# Editing a minibinder against a bacterial CENP-V/GFA protein

The target was a bacterial CENP-V/GFA domain-containing protein.

Target sequence: MDRDGGCLCGAIRYRLSGTFVDAGFCHCRLCQKSSGAPLMAWLTLPAGGFEYLQGEASIFHSSESHQREFCSRCGTQLAFRLKQHATTVDVTLCSLDDSSAVAPQYHIWCRSKVGWLHIGDTLPQFPDAGPDA

Starting binder sequence: GLLDGISIENLKEKAENYDEFIEKLDKADEETIKKLYVDLMEIFHGSYSRRFYRKMLKELGFSEDEIEKLKSIRDAVQARYDKVMKQ

Co-folded model of the target and the binder:
Amino acid sequence: MDRDGGCLCGAIRYRLSGTFVDAGFCHCRLCQKSSGAPLMAWLTLPAGGFEYLQGEASIFHSSESHQREFCSRCGTQLAFRLKQHATTVDVTLCSLDDSSAVAPQYHIWCRSKVGWLHIGDTLPQFPDAGPDA
Amino acid sequence: GLLDGISIENLKEKAENYDEFIEKLDKADEETIKKLYVDLMEIFHGSYSRRFYRKMLKELGFSEDEIEKLKSIRDAVQARYDKVMKQ
């Protein structure tokens, strides 16, 4: 099953193929700072299922291990992954053309949730990274 | 140095030198604390490293004791970050 997405201005287009791992909301301070929003929604899939179709994403080397990929023309955040040997990629859920097609299944890093945001769903809320597999 | 950054490749070194890490962390400046926080949070934010971190760490040769020390390092850096930011 293929799903397409891209940045606000249209310069960068991508395609997601295959089975997704999951989707979730992250309230961590890094997601807040990088987006300027109270949280980010992420769709996670095997790295081999993510393909840029058009344009060249800019890379922000956000830490020693990871990078954040975005459109330098319009600022849209697109992907987050290990710089080397990535087996998965996190794609910004709302950069999909149909952002409602995949629903987040949990909230992580709720210890950093802004106080003025009220969660109205019944999804699991984890104060940190949540349970490991 | 031991506090110059945290990567997948050097995670084990941090755990192996836990006492020295904590001692130096207690004296670290605000800029160092912020960098360490970002490095650790991104490791614990990515879905594979977050959801399967025990598996990843075992593949990298971590013992259970070293995994627990890494968790303690994460908690210590978080506490220092919270103090720096006065949240």
């Amino acid at each position: 099953m293929d799903r397409d997405g891209g940045c606000l201005c249209g310069a960068i287009r991508y395609r997601l193929s295959g089975t997704f791992v999951d989707a979730g909301f992250c309230h961590c301070r890094l997601c807040q700072k990088s987006s300027g929003a109270p949280l980010m929604a992420w769709l996670t899939l095997p790295a081999g299922g993510f393909e840029y179709l058009q344009g060249e994403a800019s890379i922000f080397h956000s830490s020693e291990s990871h990078q954040r990929e975005f459109c330098s023309r319009c600022g849209t955040q697109l992907a987050f992954r290990l710089k080397q040997h990535a087996t998965t990629v996190d794609v910004t859920l709302c950069s999909l053309d149909d952002s409602s097609a995949v629903a987040p299944q949990y909230h992580i890093w709720c210890r950093s949730k802004v106080g003025w945001l009220h969660i109205g769903d019944t999804l699991p809320q984890f104060p940190d990274a949540g349970p490991d597999a | 140095g031991l506090l110059d950054g945290i990567s997948i490749e050097n995670l084990k070194e941090k755990a192996e030198n836990y006492d020295e890490f904590i001692e130096k962390l207690d004296k670290a400046d605000e800029e160092t604390i912020k960098k360490l926080y970002v490095d650790l949070m991104e490791i614990f934010h990515g879905s594979y490293s977050r959801r399967f971190y025990r598996k990843m760490l075992k593949e990298l040769g971590f013992s259970e004791d070293e995994i627990e020390k890494l968790k303690s390092i994460r908690d210590a850096v978080q506490a220092r970050y919270d103090k720096v930011m006065k949240q």

All structures and binding outcomes here were predicted by computer, and none was measured.

## 1. Arg74 to Phe

The binder's Arg74, in helix 5, only grazed the target's Asp128. At a first look, Phe seemed to help predicted binding, and this variant became the reference, the best design so far. The new ring packed against target Trp109, suggesting that an aromatic side chain suited this spot. Binder Arg50 also gained bonds to target Thr44 and Asp90.

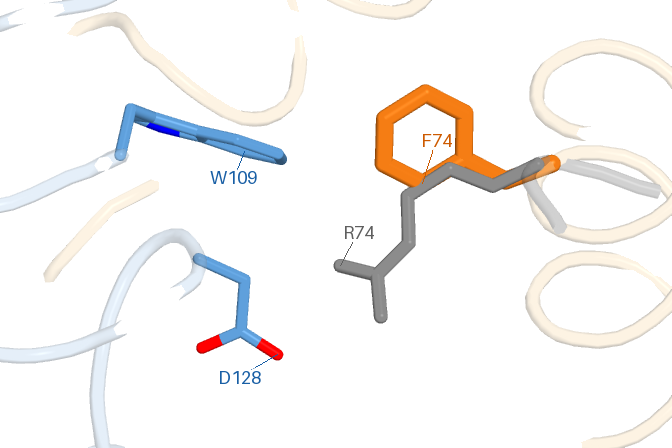
Arg74 to Phe near target Trp109 and Asp128, with the old side chain gray, the new one orange and target residues blue. In every panel, a dashed line is a polar contact in that particular model; the text counts only contacts that most of the models share.

## 2. Asp39 to Leu

Binder Asp39, in helix 3, lay against target Glu64 and hydrogen-bonded to its backbone, despite their like charges. With Leu there, the binder ended up with far worse predicted binding. Leu39 touched target Ser63, the binder shifted, and the salt bridge from binder Lys35 to Glu64 disappeared. The hydrogen bond, which a Leu side chain cannot make, probably outweighed any charge repulsion.

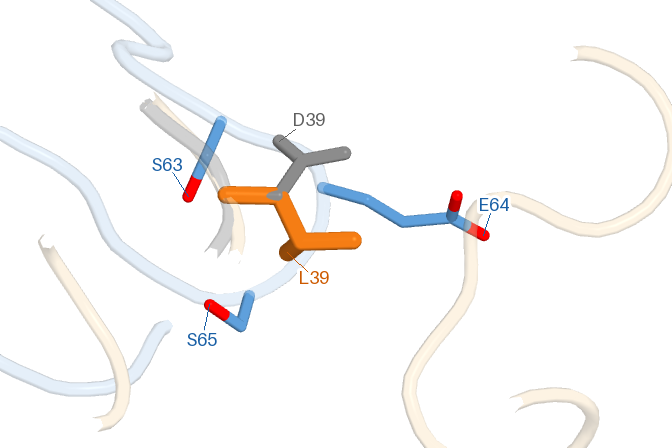
Asp39 to Leu, with target Ser63, Glu64 and Ser65.

## 3. Ile43 to His

Binder Ile43, also in helix 3, made only glancing contact with target Ser65 and His66. Against the reference, the His variant lost heavily on predicted affinity. His43 stayed just as peripheral, while binder Tyr81 picked up target Arg29. The contacts did not explain the drop.

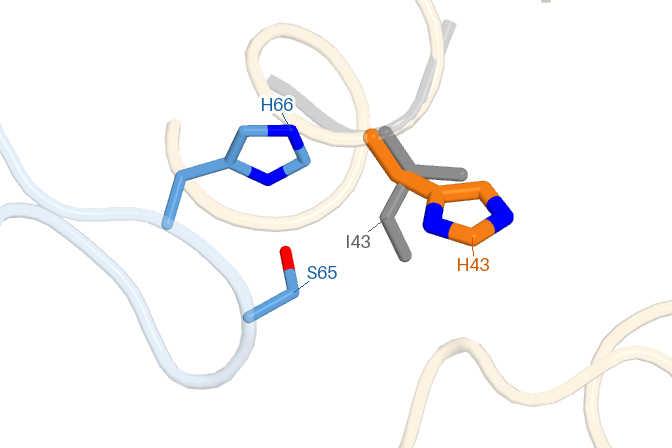
Ile43 to His beside target Ser65 and His66.

## 4. Phe74 to Tyr

This edit added a hydroxyl to the binder ring resting on target Trp109. Predicted binding trailed that of the reference. Tyr74 still met Trp109, but binder Arg50 lost its bonds to target Thr44 and Asp90. The more polar ring may have suited the site less well.

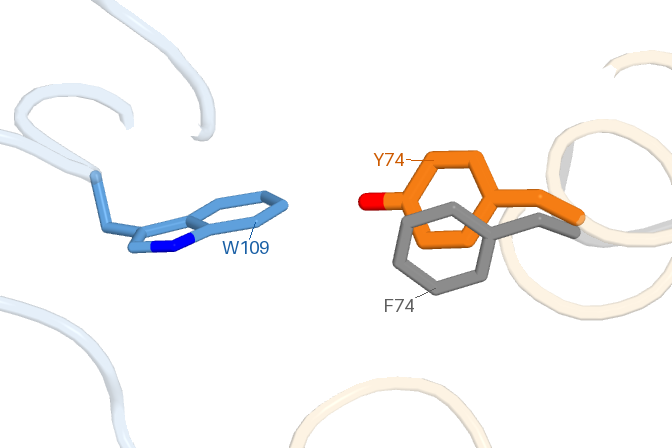
Phe74 to Tyr beside target Trp109.

## 5. Ser7 to Asn and Asp39 to Arg

Binder Ser7, in a loop, and Asp39 both touched target Glu64. Together, the edits seemed to hurt predicted binding badly. Asn7 kept no lasting contact, and Arg39 formed a salt bridge with Glu64 while binder Lys35 lost its own. The charge reversal may merely have traded one bridge for another at the cost of the backbone hydrogen bond, though neither edit was tested alone.

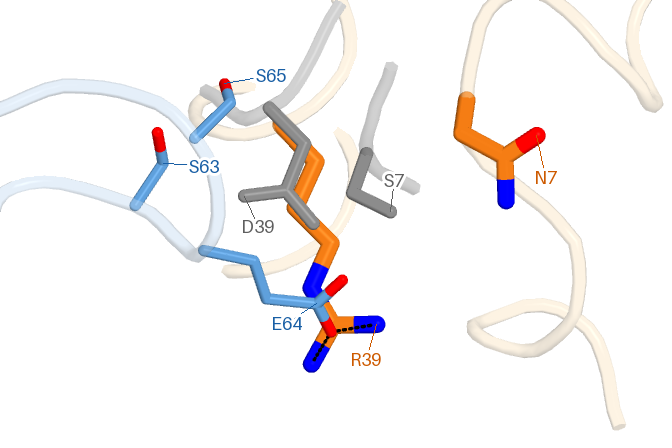
Asp39 to Arg and Ser7 to Asn, with target Ser63, Glu64 and Ser65.

## 6. Ala28 to Pro

Ala28 sat in a binder loop without consistent target contact. With Pro, the binder was predicted to bind about as well as before, and the edit was not kept. Pro28 also stayed off the target, which probably explained the tolerance. Binder Arg50 lost its hydrogen bonds to target Thr44 and Tyr106 at no evident cost.

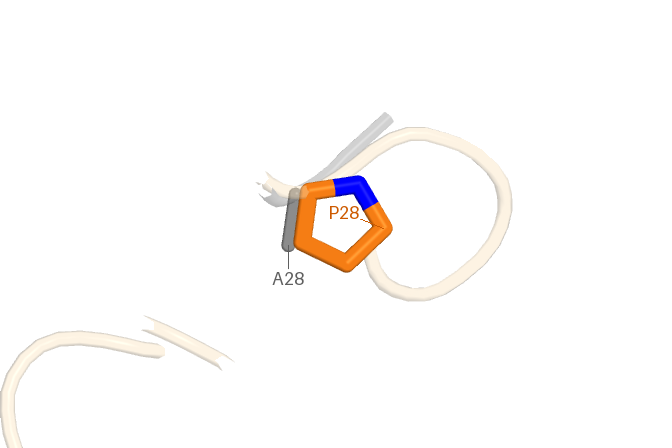
Ala28 to Pro, with no target residue close enough to draw.

## 7. Asp4 to His, Val38 to Ser, Asp39 to His and Tyr53 to Asn

Binder Asp4 brushed target Glu64 and Asp39 bonded to it, while binder Val38 and Tyr53 rested on target Leu30 and Asp132, respectively. Against the reference, this variant lost by a wide margin on predicted affinity. It could not be placed reliably on the target. Disturbing both the Leu30 and Glu64 contacts was a plausible cause, but no single edit could be blamed.

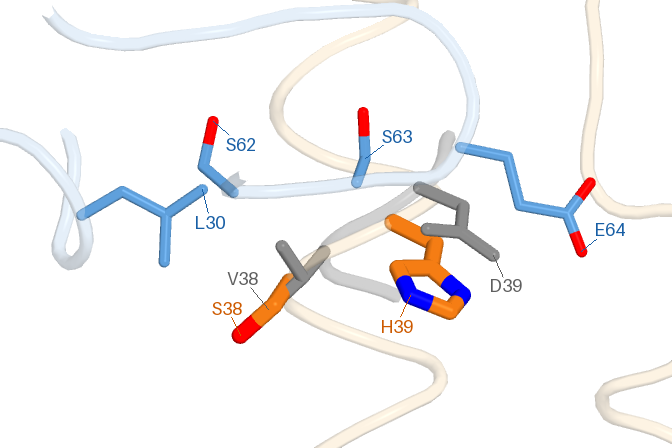
Asp39 to His and Val38 to Ser, with target Leu30, Ser62, Ser63 and Glu64.

## 8. Asp39 to His and Ser47 to Gln

Binder Asp39 held the backbone of target Glu64, and the binder's loop residue Ser47 hydrogen-bonded to target Thr88. Computed binding fell far behind that of the reference. His39 touched target Ser63 and Glu64, and Gln47 touched target Trp42, Thr44 and Asp90, but neither kept the old hydrogen bond. Binder Lys35 again lost its salt bridge, hinting that Asp39, one helical turn away, helped position it.

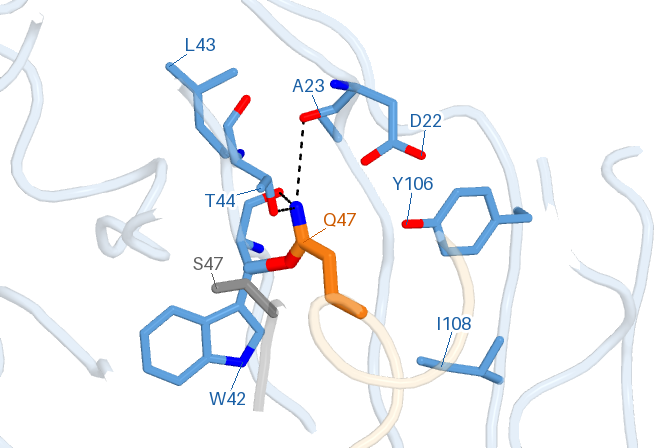
Ser47 to Gln, with the old binder laid onto the new pose, near target residues including Trp42 and Thr44.

## 9. Asp4 to Asn, Lys35 to Glu, Glu42 to His and Tyr53 to Leu

Binder Glu42, in helix 3, hydrogen-bonded to target Ser62 and Ser63 and formed a salt bridge with target Arg68. Binder Lys35 paired with target Glu64, which Asp4 skimmed, and binder Tyr53 lay on target Asp132. The combination seemed to hurt predicted binding severely. No dependable binding mode emerged, perhaps because both salt bridges lost their binder partners at once.

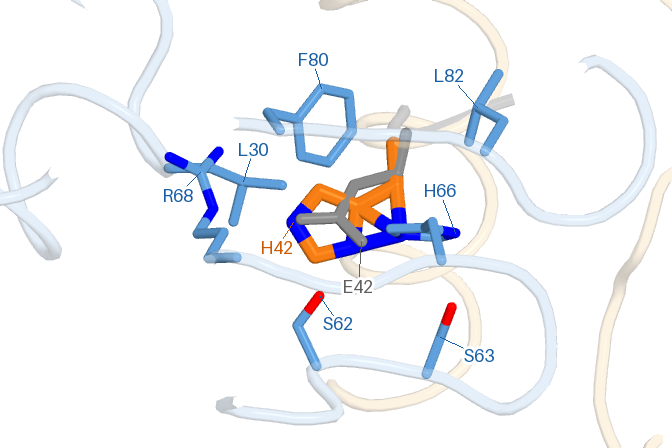
Glu42 to His among target residues including Ser62, Ser63, His66 and Arg68.

## 10. Gly5 to Ser, Asp39 to Leu, Ile43 to Gly and Tyr48 to Glu

Binder Gly5 and Ile43 lay at the fringe of the target loop that Asp39 bonded to, and binder Tyr48 made a backbone hydrogen bond to target Thr88. After these edits, the binder ended up far worse in predicted binding. Its placement was too uncertain to read contacts. Leu39 had already been damaging alone, and Gly43 may also have loosened helix 3.

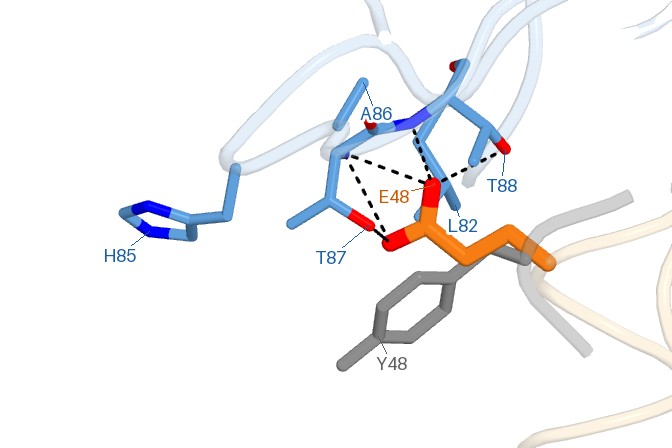
Tyr48 to Glu near target residues including Leu82, His85 and Thr88.

## 11. Glu42 to Leu

Besides its polar bonds, binder Glu42 packed against target Leu30, His66 and Phe80. Against the reference, the Leu variant lost badly on predicted affinity. This edit alone left the complex without a reliable arrangement. Leu could offer nonpolar packing, so the likely missing piece was the carboxylate that engaged target Ser62, Ser63 and Arg68.

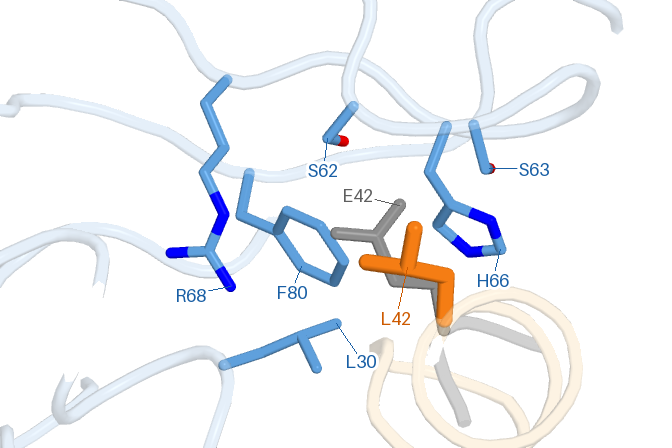
Glu42 to Leu, with target Leu30, Ser62, Ser63, His66, Arg68 and Phe80.

## 12. Glu42 to Arg and Arg50 to Lys

Binder Glu42 paired with target Arg68, while the binder's loop residue Arg50 bridged target Asp22 and Asp90. Modelled binding lagged far behind that of the reference. Again no trustworthy placement was found. A positive charge facing Arg68 was the likelier culprit, given the Leu42 result, but the effect of Lys50 could not be separated.

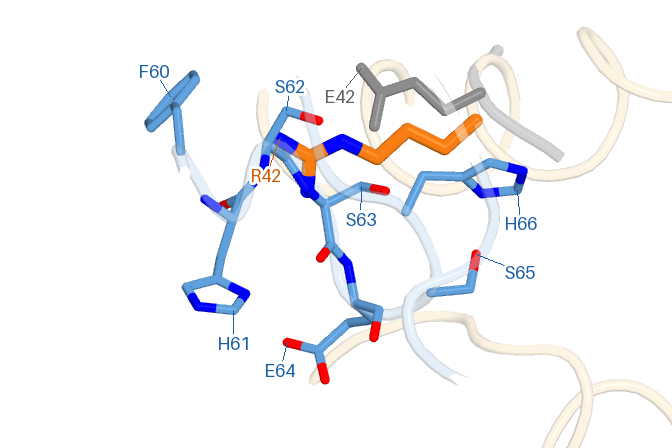
Glu42 to Arg, with the variant laid onto the earlier design's pose, beside target Phe60 through His66.

## 13. Ile6 to Tyr and Val38 to Tyr

Binder Ile6, in a loop, scarcely reached target Glu64, and Val38, in helix 3, sat against target Leu30. The tyrosines seemed to hurt predicted binding greatly. Tyr6 stayed marginal and Tyr38 still met Leu30, but the binder shifted and its Lys35 and Asp39 let go of Glu64. Position 38 may have lacked room for a ring, though Tyr6 could have contributed.

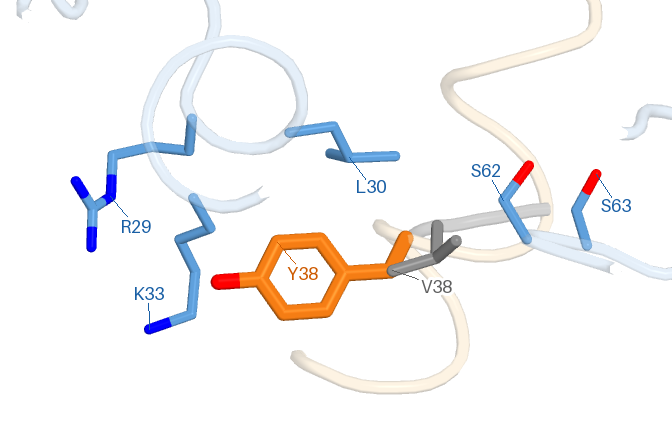
Val38 to Tyr, with target Arg29, Leu30, Lys33, Ser62 and Ser63.

## 14. Leu40 to Met and His45 to Ile

In binder helix 3, Leu40 had no persistent target contact, while His45 lay against target Cys26 and Cys31. With this pair, the binder was predicted to bind better, and both edits entered the reference.

Ile45 packed against target Cys26, Cys28, Phe80 and Trp109, and neighboring binder Phe44 gained contacts with target Trp109 and Ala129. A branched hydrocarbon probably matched this sulfur-rich, aromatic patch better than a polar His. Met40 remained off the interface, although an indirect contribution could not be excluded.

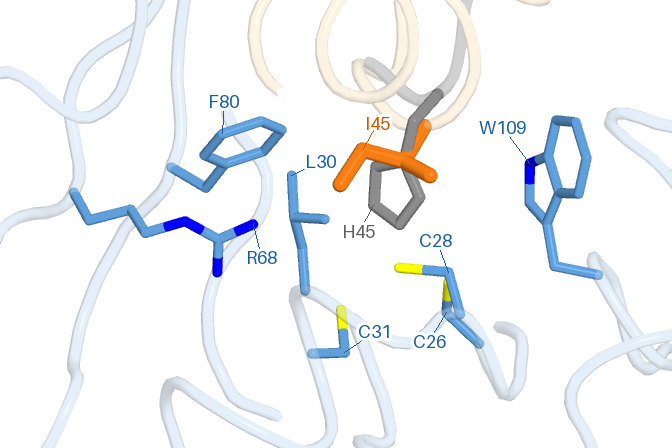
His45 to Ile among target residues including Cys26, Cys28, Phe80 and Trp109.

## 15. Arg50 to Val

In the new reference, binder Arg50 hydrogen-bonded to target Tyr106 and the backbone of target Ala129, and leaned on target Ile108. Against that reference, the Val variant lost on predicted affinity. Val50 only brushed target Ala129 and Gly130, presumably lacking the reach and hydrogen-bond donors of Arg.

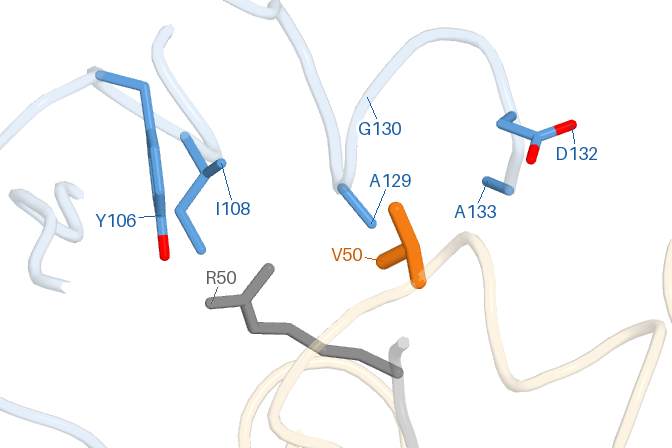
Arg50 to Val near target residues including Tyr106, Ile108, Ala129 and Gly130.

## 16. Asp26 to Glu, Thr32 to Ser, Tyr48 to Phe and Phe52 to His

Binder Asp26 and Thr32, in helices 2 and 3, were off the interface. Binder Tyr48 made its backbone bond to target Thr88, and Phe52, in the same loop, grazed target Ala133. Predicted binding surpassed that of the reference, and all four edits were carried forward.

Phe48 settled against target Leu82, His52 lightly touched target Asp132, and the other two stayed out of contact. Binder Arg50 regained bonds to target Asp22 and Thr44, while binder Ile45 lost touch with target Trp109. The nonpolar pairing of Phe48 with Leu82 was a plausible source of the gain, but no variant isolated it.

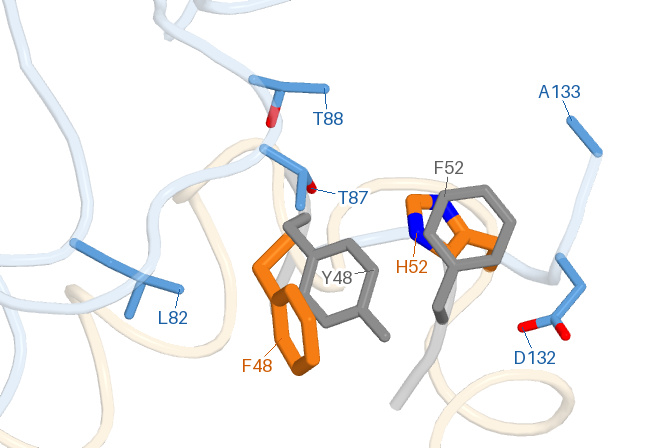
Tyr48 to Phe and Phe52 to His, with target Leu82, Thr87, Thr88, Asp132 and Ala133.

## 17. Val38 to Thr and Val77 to Ile

Binder Val38 rested on target Leu30, and Val77, in helix 5, had no regular target partner. The pair seemed to hurt predicted binding and was not kept. Thr38 retained Leu30 and added target Ser63, while Ile77 stayed out of contact. A hydroxyl beside nonpolar Leu30 may have been unfavorable, though the two edits were not tested separately.

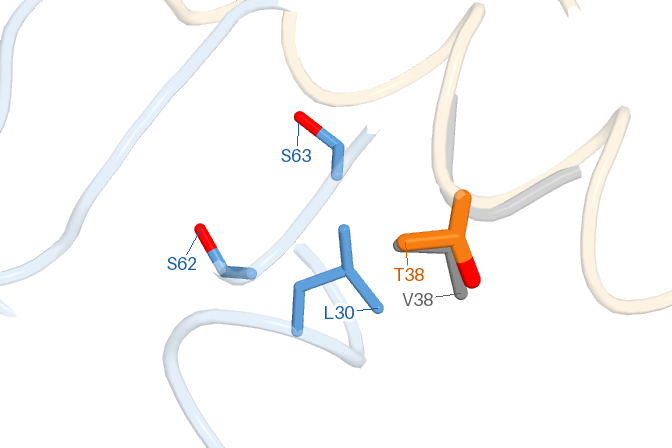
Val38 to Thr, with target Leu30, Ser62 and Ser63.

## The final design

Variant 16 was the best overall, with a confidently modelled interface and far better predicted binding than the start. It carried Asp26 to Glu, Thr32 to Ser, Leu40 to Met, His45 to Ile, Tyr48 to Phe, Phe52 to His and Arg74 to Phe.

Final binder sequence: GLLDGISIENLKEKAENYDEFIEKLEKADEESIKKLYVDMMEIFIGSFSRRHYRKMLKELGFSEDEIEKLKSIFDAVQARYDKVMKQ

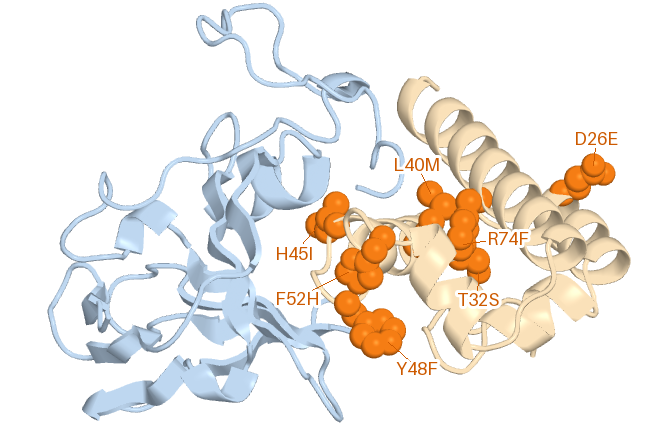
The final complex, with the target pale blue, the binder pale orange and side chains that differ from the start as orange spheres.

## What this target wanted from a binder

The predictions favored two acidic anchors on binder helix 3: Glu42 to engage target Ser62, Ser63 and Arg68, and Asp39 to hold the backbone of target Glu64, with binder Lys35 pairing with that residue's charge. In the following binder loop, they favored a long hydrogen-bond donor, Arg50, near target Tyr106, Asp22 and Asp90.

Elsewhere they favored nonpolar side chains. These were a compact Val38 against target Leu30 and, as parts of combined edits, Ile45 against target Cys26, Cys28 and Phe80, and Phe48 against target Leu82. Phe at binder position 74 beat both Arg and Tyr, although its contact with target Trp109 did not persist in the final model.

The predictions argued against shortening binder Arg50 to Val, against His at binder position 43 and, less certainly, against bulky or polar residues at 38. Above all, they argued against replacing binder Glu42 or Asp39. Every variant that did so fared far worse, even though Asp39 looked like a charge clash.